User: The target is an ASCH domain-containing protein from Floricoccus.

Target sequence: MTLILFILNIRNIHALYGLPDELVKLVVEGKKWATSSYHPAYLYENEELPTNKDVNLITDGAGNPIVIAINTYVIIQPYKEVDEKIAQAEGEGDLSLGYWRSVHQAFFENIAREMGTKFSEDDLVVTEYFKVLKVL

Starting minibinder: DEDEKYTEEEVKEKIKEFVKELGYEPVSMDADKDGDILIIKVILPPEIDKDGNVNNYQLLVIIDDFDDDDDEVVEVERELNGKKAKLVFK

Folding the sequences together gives this model.
């Protein structure tokens, strides 16, 4: 018998945006150990930025708990400064920066449009590196 | 005695006492069972911290190998807002 207990803020319970079922599978398989989000969206939603040591419950697209992960490092930088190391850590496609940019620019442009703003390569990106504590 | 199993309701009751020991009355408590894994989610009342932030806490309790018959006491201690509580299963 094992007993694990986490006290989580509801903001740390979420699916990975885009293809949540596919992305959480990459986390389970150890192929994805970072995720990136759009910093202006935090300001728009009046949400706190993630920090290292945050514990997250990552769900599938239906909201089922899949993985508990702990943030090991958080970097906030301009979109244009995101490099191939981050693309590799996110585990998507061919792991290239080119693939990462094609997906994330479209994603961030859509978020900016929904907020009534315009995407710029100078906009900040929040990248959370993490490790898996428990697969559910 | 080593073969004794907790029922889902006995687990919920122990967790309710744990939450009350932390100083909260739980808003809701839901349990899901998948094979030998029991996952309990407890929603706590919203609160405002000293910096003015609204905190919406949940407990996520995961119990694996629920019918394990070893003699070991399983326990966890947590602190929230300066209050400590201990959850114990025998």
């Amino acid at each position: 018998m094992t007993l694990i207990l986490f006290i989580l803020n509801i903001r740390n319970i979420h699916a990975l945006y885009g293809l949540p079922d596919e992305l959480v599978k990459l986390v389970v398989e150890g192929k994805k150990w970072a995720t990136s989000s759009y910093h202006p969206a935090y300001l728009y939603e009046n949400e706190e930025l993630p920090t290292n040591k945050d514990v997250n419950l990552i769900t599938d697209g239906a909201g089922n708990p899949i993985v508990i992960a702990i943030n090991t490092y958080v970097i906030i930088q301009p979109y244009k400064e995101v490099d191939e190391k981050i693309a590799q850590a996110e585990g998507e496609g061919d792991l290239s920066l080119g693939y990462w940019r094609s997906v994330h620019q479209a994603f961030f442009e859509n978020i900016a449009r929904e907020m009534g703003t315009k995407f710029s390569e100078d906009d900040l990106v929040v990248t959370e590196y993490f490790k898996v504590l428990k697969v559910l | 005695d080593e073969d004794e199993k907790y029922t889902e309701e006995e687990v919920k009751e122990k967790i309710k006492e744990f939450v009350k020991e932390l100083g909260y009355e739980p808003v809701s408590m839901d349990a899901d069972k998948d094979g030998d894994i029991l996952i309990i989610k407890v929603i706590l009342p919203p609160e405002i911290d000293k910096d003015g932030n609204v905190n919406n806490y949940q407990l996520l309790v995961i119990i694996d190998d629920f019918d394990d018959d070893d003699d070991e006491v399983v326990e966890v201690e947590r602190e929230l807002n300066g209050k400590k509580a201990k959850l114990v299963f025998k």

Advisor: All structures and binding effects here are inferred by computation, not observed.

User: The first mutant carries L22F and L60M. The binder's helical L22 grazes target I7, while L60, on strand 4, makes a backbone hydrogen bond with target F6 and touches target L8, L57 and I68. What happens?

Advisor: It ranks worse than the starting design, which remains the reference. No reliable bound structure emerges, so neither substitution can be singled out.

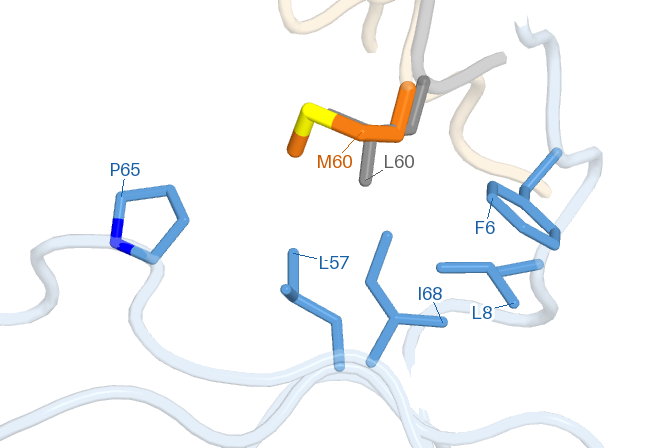
L60M near target F6, L8, L57 and I68, with the old side chain gray, the new one orange and target residues blue. In every panel, a dashed line is a polar contact in that particular model; a bond that most other predictions lack is treated as absent in the text.

User: What about Q58M with D64E? On strand 4, binder Q58 pairs its backbone with target L8 and touches target I13. Binder D64 pairs with target T2 and forms a salt bridge to target K134.

Advisor: The pair is predicted to improve binding and becomes the reference. Both positions keep their contacts. Binder N55 gains a hydrogen bond to target R11 and binder I62 reaches target F6, while binder D68 loses its bond to target M1. Methionine may suit the nonpolar I13, and glutamate offers the same charge with longer reach, but their contributions are not separated.

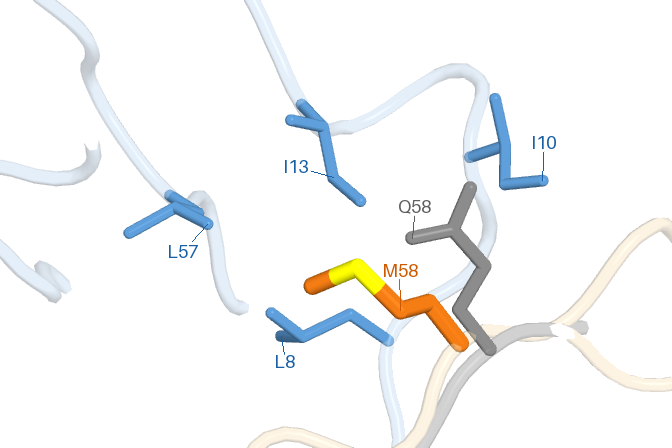
Q58M beside target L8, I10 and I13.

User: And Y57H, M58F, L59A and E64D together? Binder Y57 touches target I7 and N9, M58 meets target I13, L59 covers target L5 and I7, and E64 bridges to target K134.

Advisor: This mutant ranks far worse, with no dependable docking. Shrinking binder residues 57 and 59 may uncover the target's hydrophobic strand, though the other substitutions could also matter.

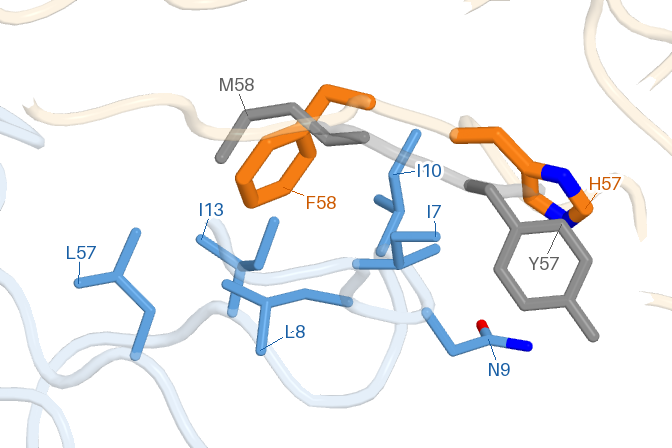
M58F and Y57H overlaid on the reference pose, near target I7, L8, N9 and I13.

User: Binder N56, on strand 4, hydrogen-bonds to target I10 through the backbone and rests against it. How does N56S fare?

Advisor: It is predicted to be tolerated, ranking about level with the reference, which stays. Serine keeps both interactions, suggesting that the asparagine amide is dispensable.

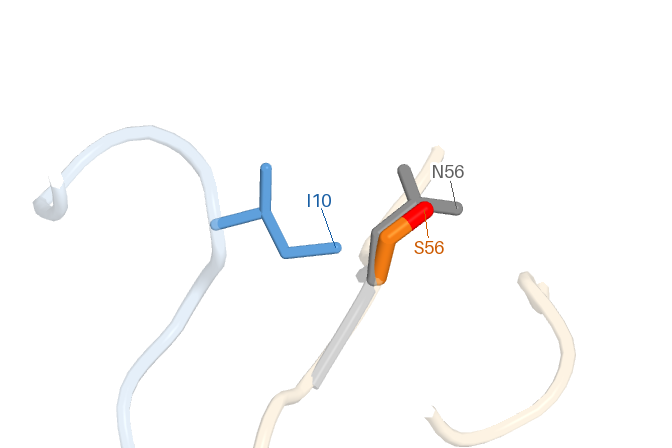
N56S beside target I10.

User: What of E64T with R78A? Binder E64 pairs with target T2 and bridges to K134. Binder R78, on strand 5, hydrogen-bonds to the backbone of target L5 and lies against L5 and I7.

Advisor: The combination is predicted to be severely damaging, and the complex cannot be placed with confidence. Threonine lacks the charge and alanine the hydrogen-bonding side chain, so either loss could be responsible.

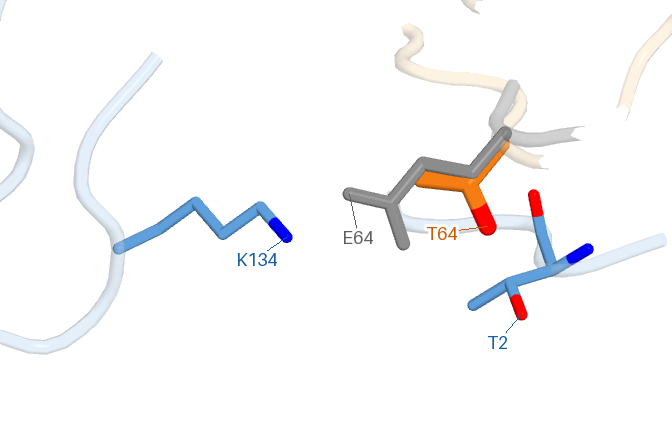
E64T overlaid on the reference pose, near target T2 and K134.

User: How about N56W and Y57L, where binder N56 meets target I10 and Y57 spans target I7 and N9?

Advisor: They come out behind in the prediction. Tryptophan retains the I10 contacts, but leucine touches only N9. Binder L60 also loses target L8, and binder L80 loses target I7. Poorer coverage of I7 is a plausible cause, although tryptophan's bulk may contribute.

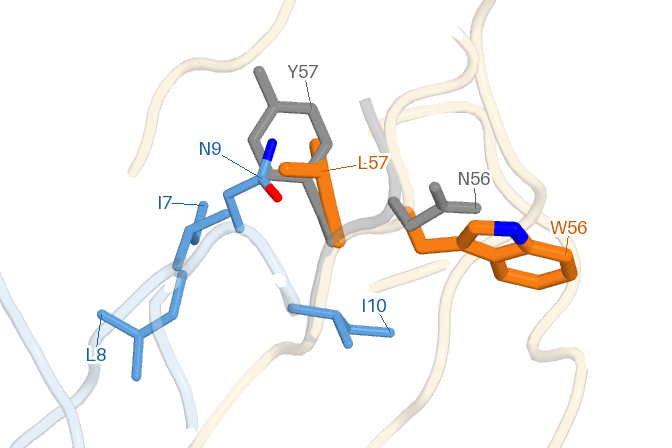
Y57L and N56W beside target I7, N9 and I10.

User: What does N56Q do to that same binder position, facing target I10?

Advisor: It ranks better and is carried forward as the reference. The backbone bond and packing with I10 persist. The extra methylene might fit more snugly, but the contacts themselves do not explain the gain.

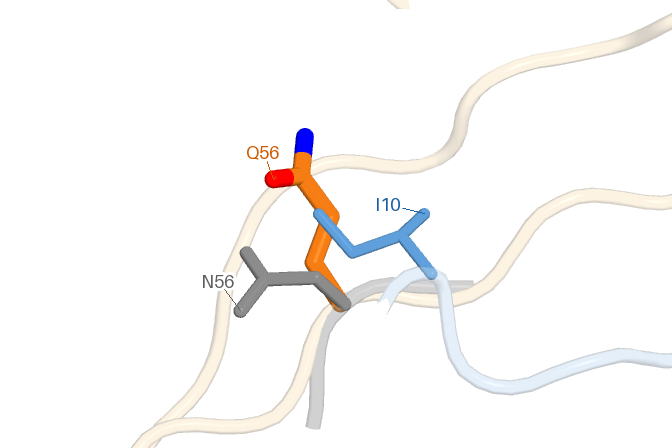
N56Q beside target I10.

User: Binder E64 pairs with target T2 and bridges to target K134. What follows from E64Q?

Advisor: It is predicted to impair binding sharply. Glutamine keeps the backbone bond and leans on T2, but the salt bridge disappears. Binder L59 picks up target L5, and binder D49 moves away from the like-charged target E48, without rescuing the mutant. Since glutamine is nearly glutamate's size, the missing charge is the likely cause.

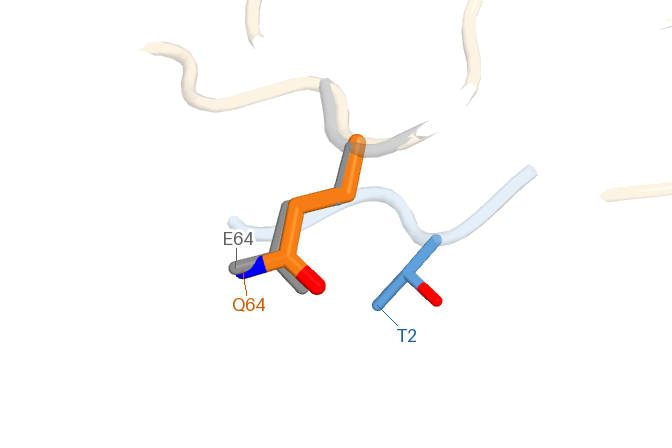
E64Q beside target T2, with the reference overlaid on the new pose.

User: And M58I, where binder methionine pairs with target L8 and touches target I13?

Advisor: The mutant ranks worse. Isoleucine keeps those contacts and adds target I10, while binder L59 gains target L5, so lost contacts are not the explanation. A rigid, branched side chain may fit less comfortably than flexible methionine.

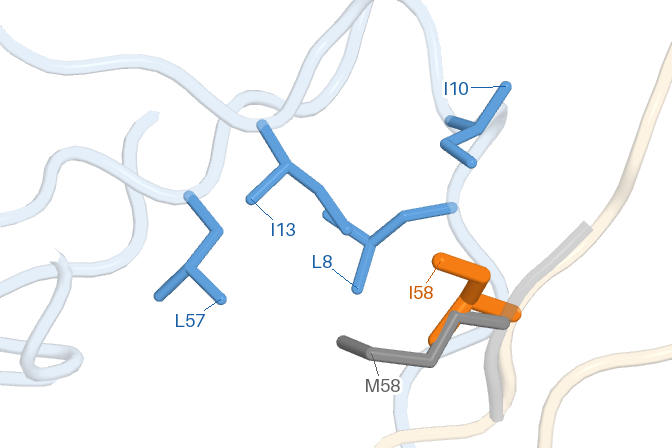
M58I among target L8, I10 and I13.

User: Consider K41D, Q56S, M58Q and E64D. Binder K41, on strand 2, brushes target P65, while Q56, M58 and E64 meet target I10, I13 and K134, respectively.

Advisor: This set comes out far behind in the prediction. Binder D41 has no stable target contact, but the other positions keep theirs, including the salt bridge, and binder L59 gains target L5. The set undoes the substitutions adopted so far, which may account for much of the drop.

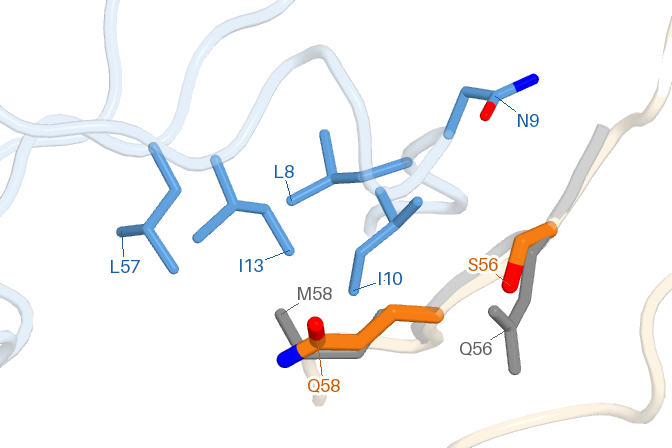
M58Q and Q56S near target L8, I10 and I13.

User: What about I39K and D49T? Binder I39, on strand 2, just reaches target L136, and D49, on strand 3, sits near the like-charged target E48.

Advisor: They are predicted to be highly damaging. Neither new residue holds a target contact. Binder N53 and N55 lose hydrogen bonds to target E48 and R11, and binder M58 shifts from target I13 to I10. Any relief of repulsion seems outweighed, perhaps because lysine disturbs a hydrophobic position.

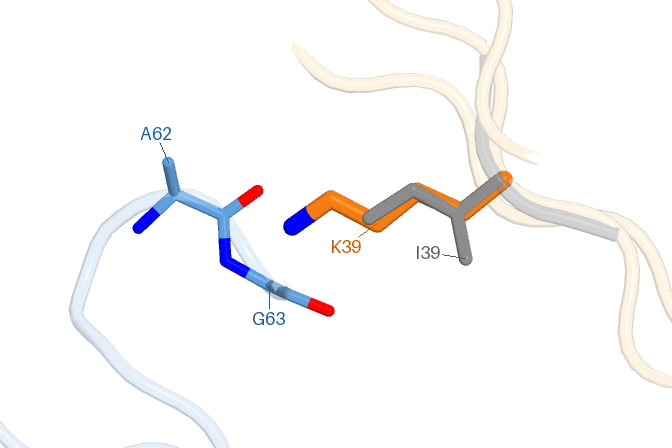
I39K near target A62 and G63, with the reference overlaid on the new pose.

User: How do I62F and E64D fare? Binder I62, on strand 4, pairs with target I4 and touches target F6 and L136, while E64 bridges to target K134.

Advisor: They rank about the same as the reference, which is retained. Phenylalanine keeps those contacts and adds target I68 and K134, while aspartate keeps its backbone bond but loses the salt bridge. Binder M58 and L59 gain packing with target L8 and L5, and binder L60 loses I68. Broader hydrophobic contact may offset the lost bridge.

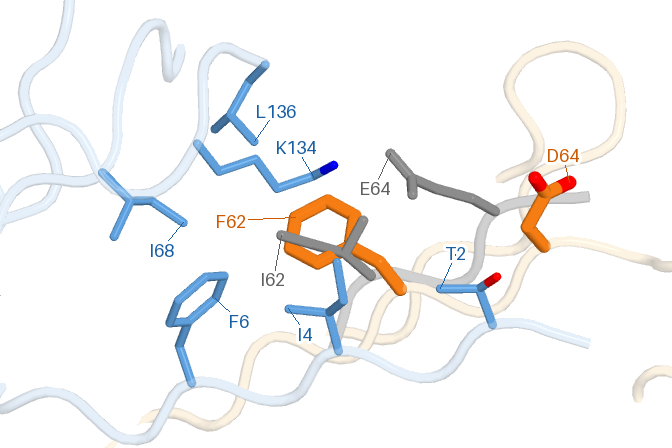
I62F and E64D near target I4, F6, I68, K134 and L136.

User: Take L60Y, V61I, D69E and R78K. Binder L60 touches target F6, L8 and I68, and V61 touches target L5. Binder D69 is in a loop without steady target contact, and R78 bonds to the backbone of target L5.

Advisor: The mutant is predicted to be advantageous and becomes the reference. Tyrosine keeps the backbone bond to F6, but its side chain now meets target L57, I68 and L136. Binder I61 and K78 preserve their predecessors' contacts, and E69 stays unengaged. Binder E64 adds a hydrogen bond to target T2, while binder I62 loses F6 and L136. The ring may cover this hydrophobic patch better, though no substitution is isolated.

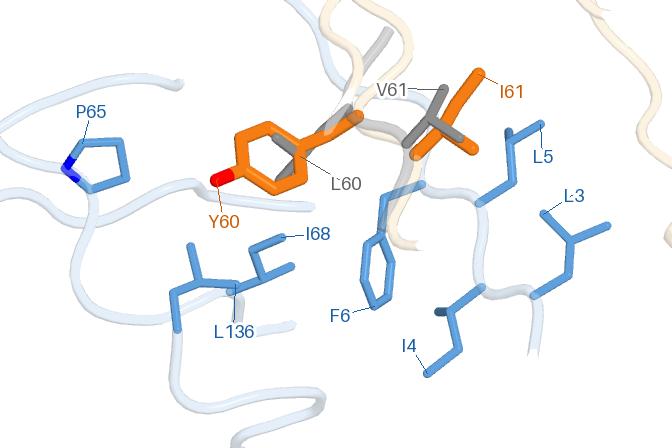
L60Y and V61I near target L5, F6, I68 and L136.

User: What of N55S, Q56M, I61L and E79V? Binder N55 hydrogen-bonds to target N9, Q56 meets target I10, I61 touches target L5, and E79 skims target I7.

Advisor: Together they rank far worse. Serine loses N9, methionine adds target L57, and the other two touch what their predecessors did. Binder D49 and N53 part from target E48, and binder E64 loses its extra bond to target T2. The forfeited hydrogen bonds may outweigh the added packing.

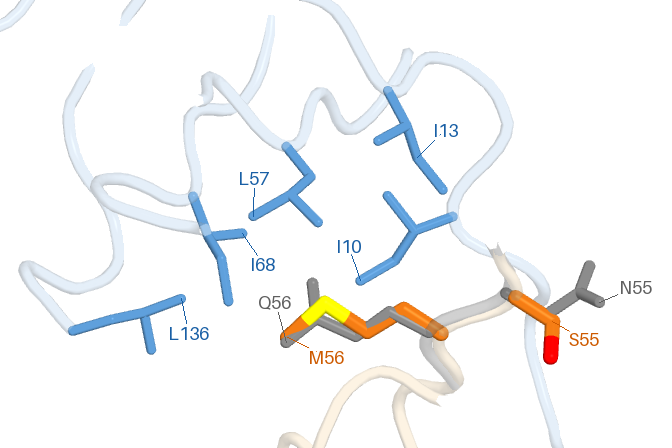
Q56M and N55S near target I10, I13 and L57, with the reference overlaid on the new pose.

User: And Y57L, M58W, D65Y and E79Y? Binder Y57 lies against target I7 and N9, and M58 against target L8 and I13. Binder D65 and E79 only graze target M1 and I7, respectively.

Advisor: A large impairment of binding is predicted, with no trustworthy complex. Leucine may again leave I7 uncovered and tryptophan may crowd its neighbors, but both explanations are tentative.

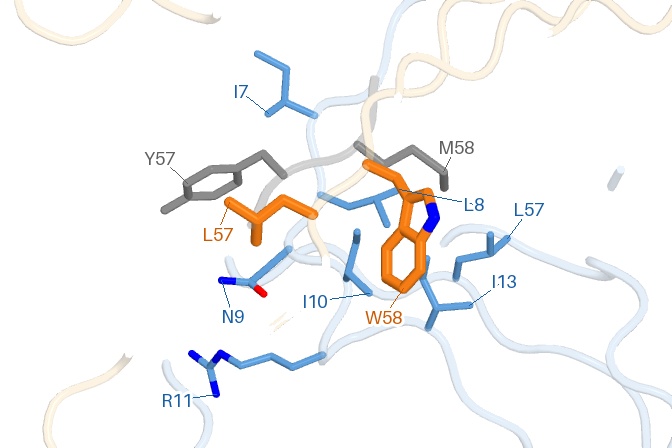
M58W and Y57L overlaid on the reference pose, near target I7, L8, N9 and I13.

User: Binder E64 now has backbone and side-chain bonds to target T2, plus its bridge to K134. What does E64G do?

Advisor: It comes out far behind in the prediction, without a convincing bound arrangement. Glycine removes the acid and may loosen the strand's end, consistent with the charge dependence suggested by E64Q.

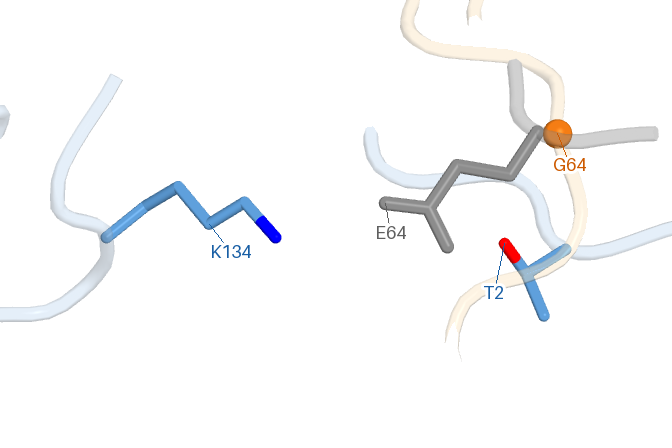
E64G overlaid on the reference pose, near target T2 and K134.

User: How about Y6L, Y57Q, I61L and V74I? Binder Y6, in a loop, touches target M1, and Y57 touches target I7 and N9. Binder I61 meets target L5, and V74, on strand 5, meets target M1 and L3.

Advisor: This mutant ranks much worse. Binder L6 loses M1, Q57 keeps its partners, L61 adds L3 and I74 loses it. Binder Y24 gains target I7, but binder N55 loses its bond to N9, and V76 and K78 lose packing and hydrogen bonding, respectively, with target L5. These scattered losses suggest a poorer fit along the target strand.

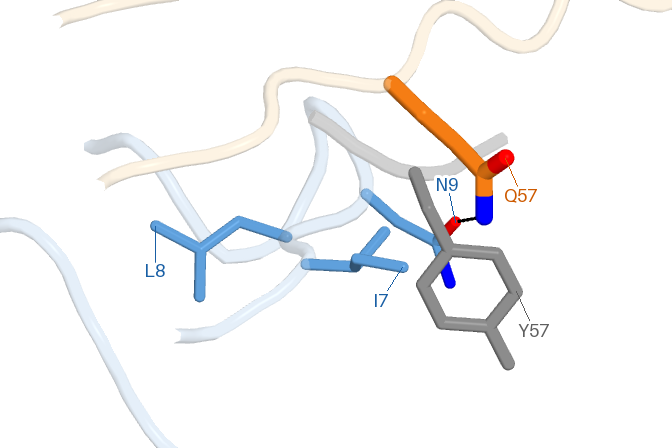
Y57Q beside target I7, L8 and N9.

User: What happens with I61Q, where binder isoleucine rests on target L5?

Advisor: It is predicted to be tolerated, with essentially no change in rank, so the reference stands. Glutamine still touches L5, probably through its methylenes, suggesting that this position need not be strictly hydrophobic.

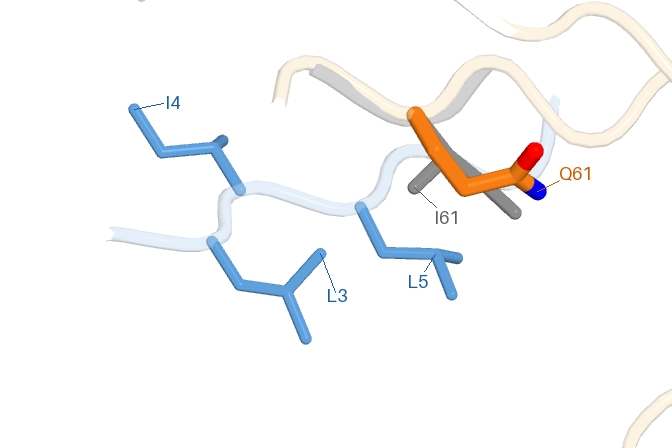
I61Q beside target L3, I4 and L5.

User: Which design is best overall, and what does this target want?

Advisor: The design carrying N56Q, Q58M, L60Y, V61I, D64E, D69E and R78K ranks far better than the start, with a confidently predicted interface.

Its sequence is: DEDEKYTEEEVKEKIKEFVKELGYEPVSMDADKDGDILIIKVILPPEIDKDGNVNQYMLYIIIEDFDDEDDEVVEVEKELNGKKAKLVFK

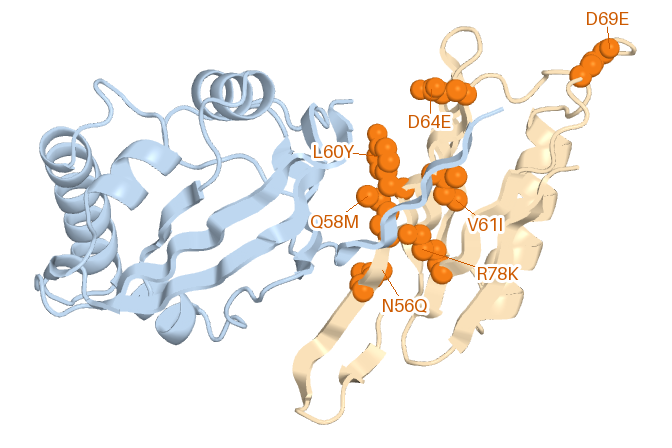
The final complex, with the target pale blue, the binder pale orange and side chains that differ from the start as orange spheres.

The predictions favor a binder strand whose residues 56, 58, 60, 62 and 64 pair through the backbone with target I10, L8, F6, I4 and T2. Along it, they favor glutamine at 56, flexible methionine at 58 and, most clearly, an acid at 64 near target K134. The best design also places tyrosine at 57 over target I7 and at 60 against target L57, I68 and L136, though neither is tested alone.

Nonpolar binder residues 18, 59, 63, 74, 76, 80, 87 and 89 cover target M1, L3, L5 and I7. Binder N55 bonds to target N9, and lysine or arginine at 78 reaches the backbone of target L5. Position 61 accepts isoleucine or glutamine, and 62 may accommodate an aromatic ring.

The predictions disfavor neutral residues at 64 and isoleucine at 58. Less certainly, since the evidence comes from combined substitutions, they disfavor replacing Y57 or putting large aromatics at 58.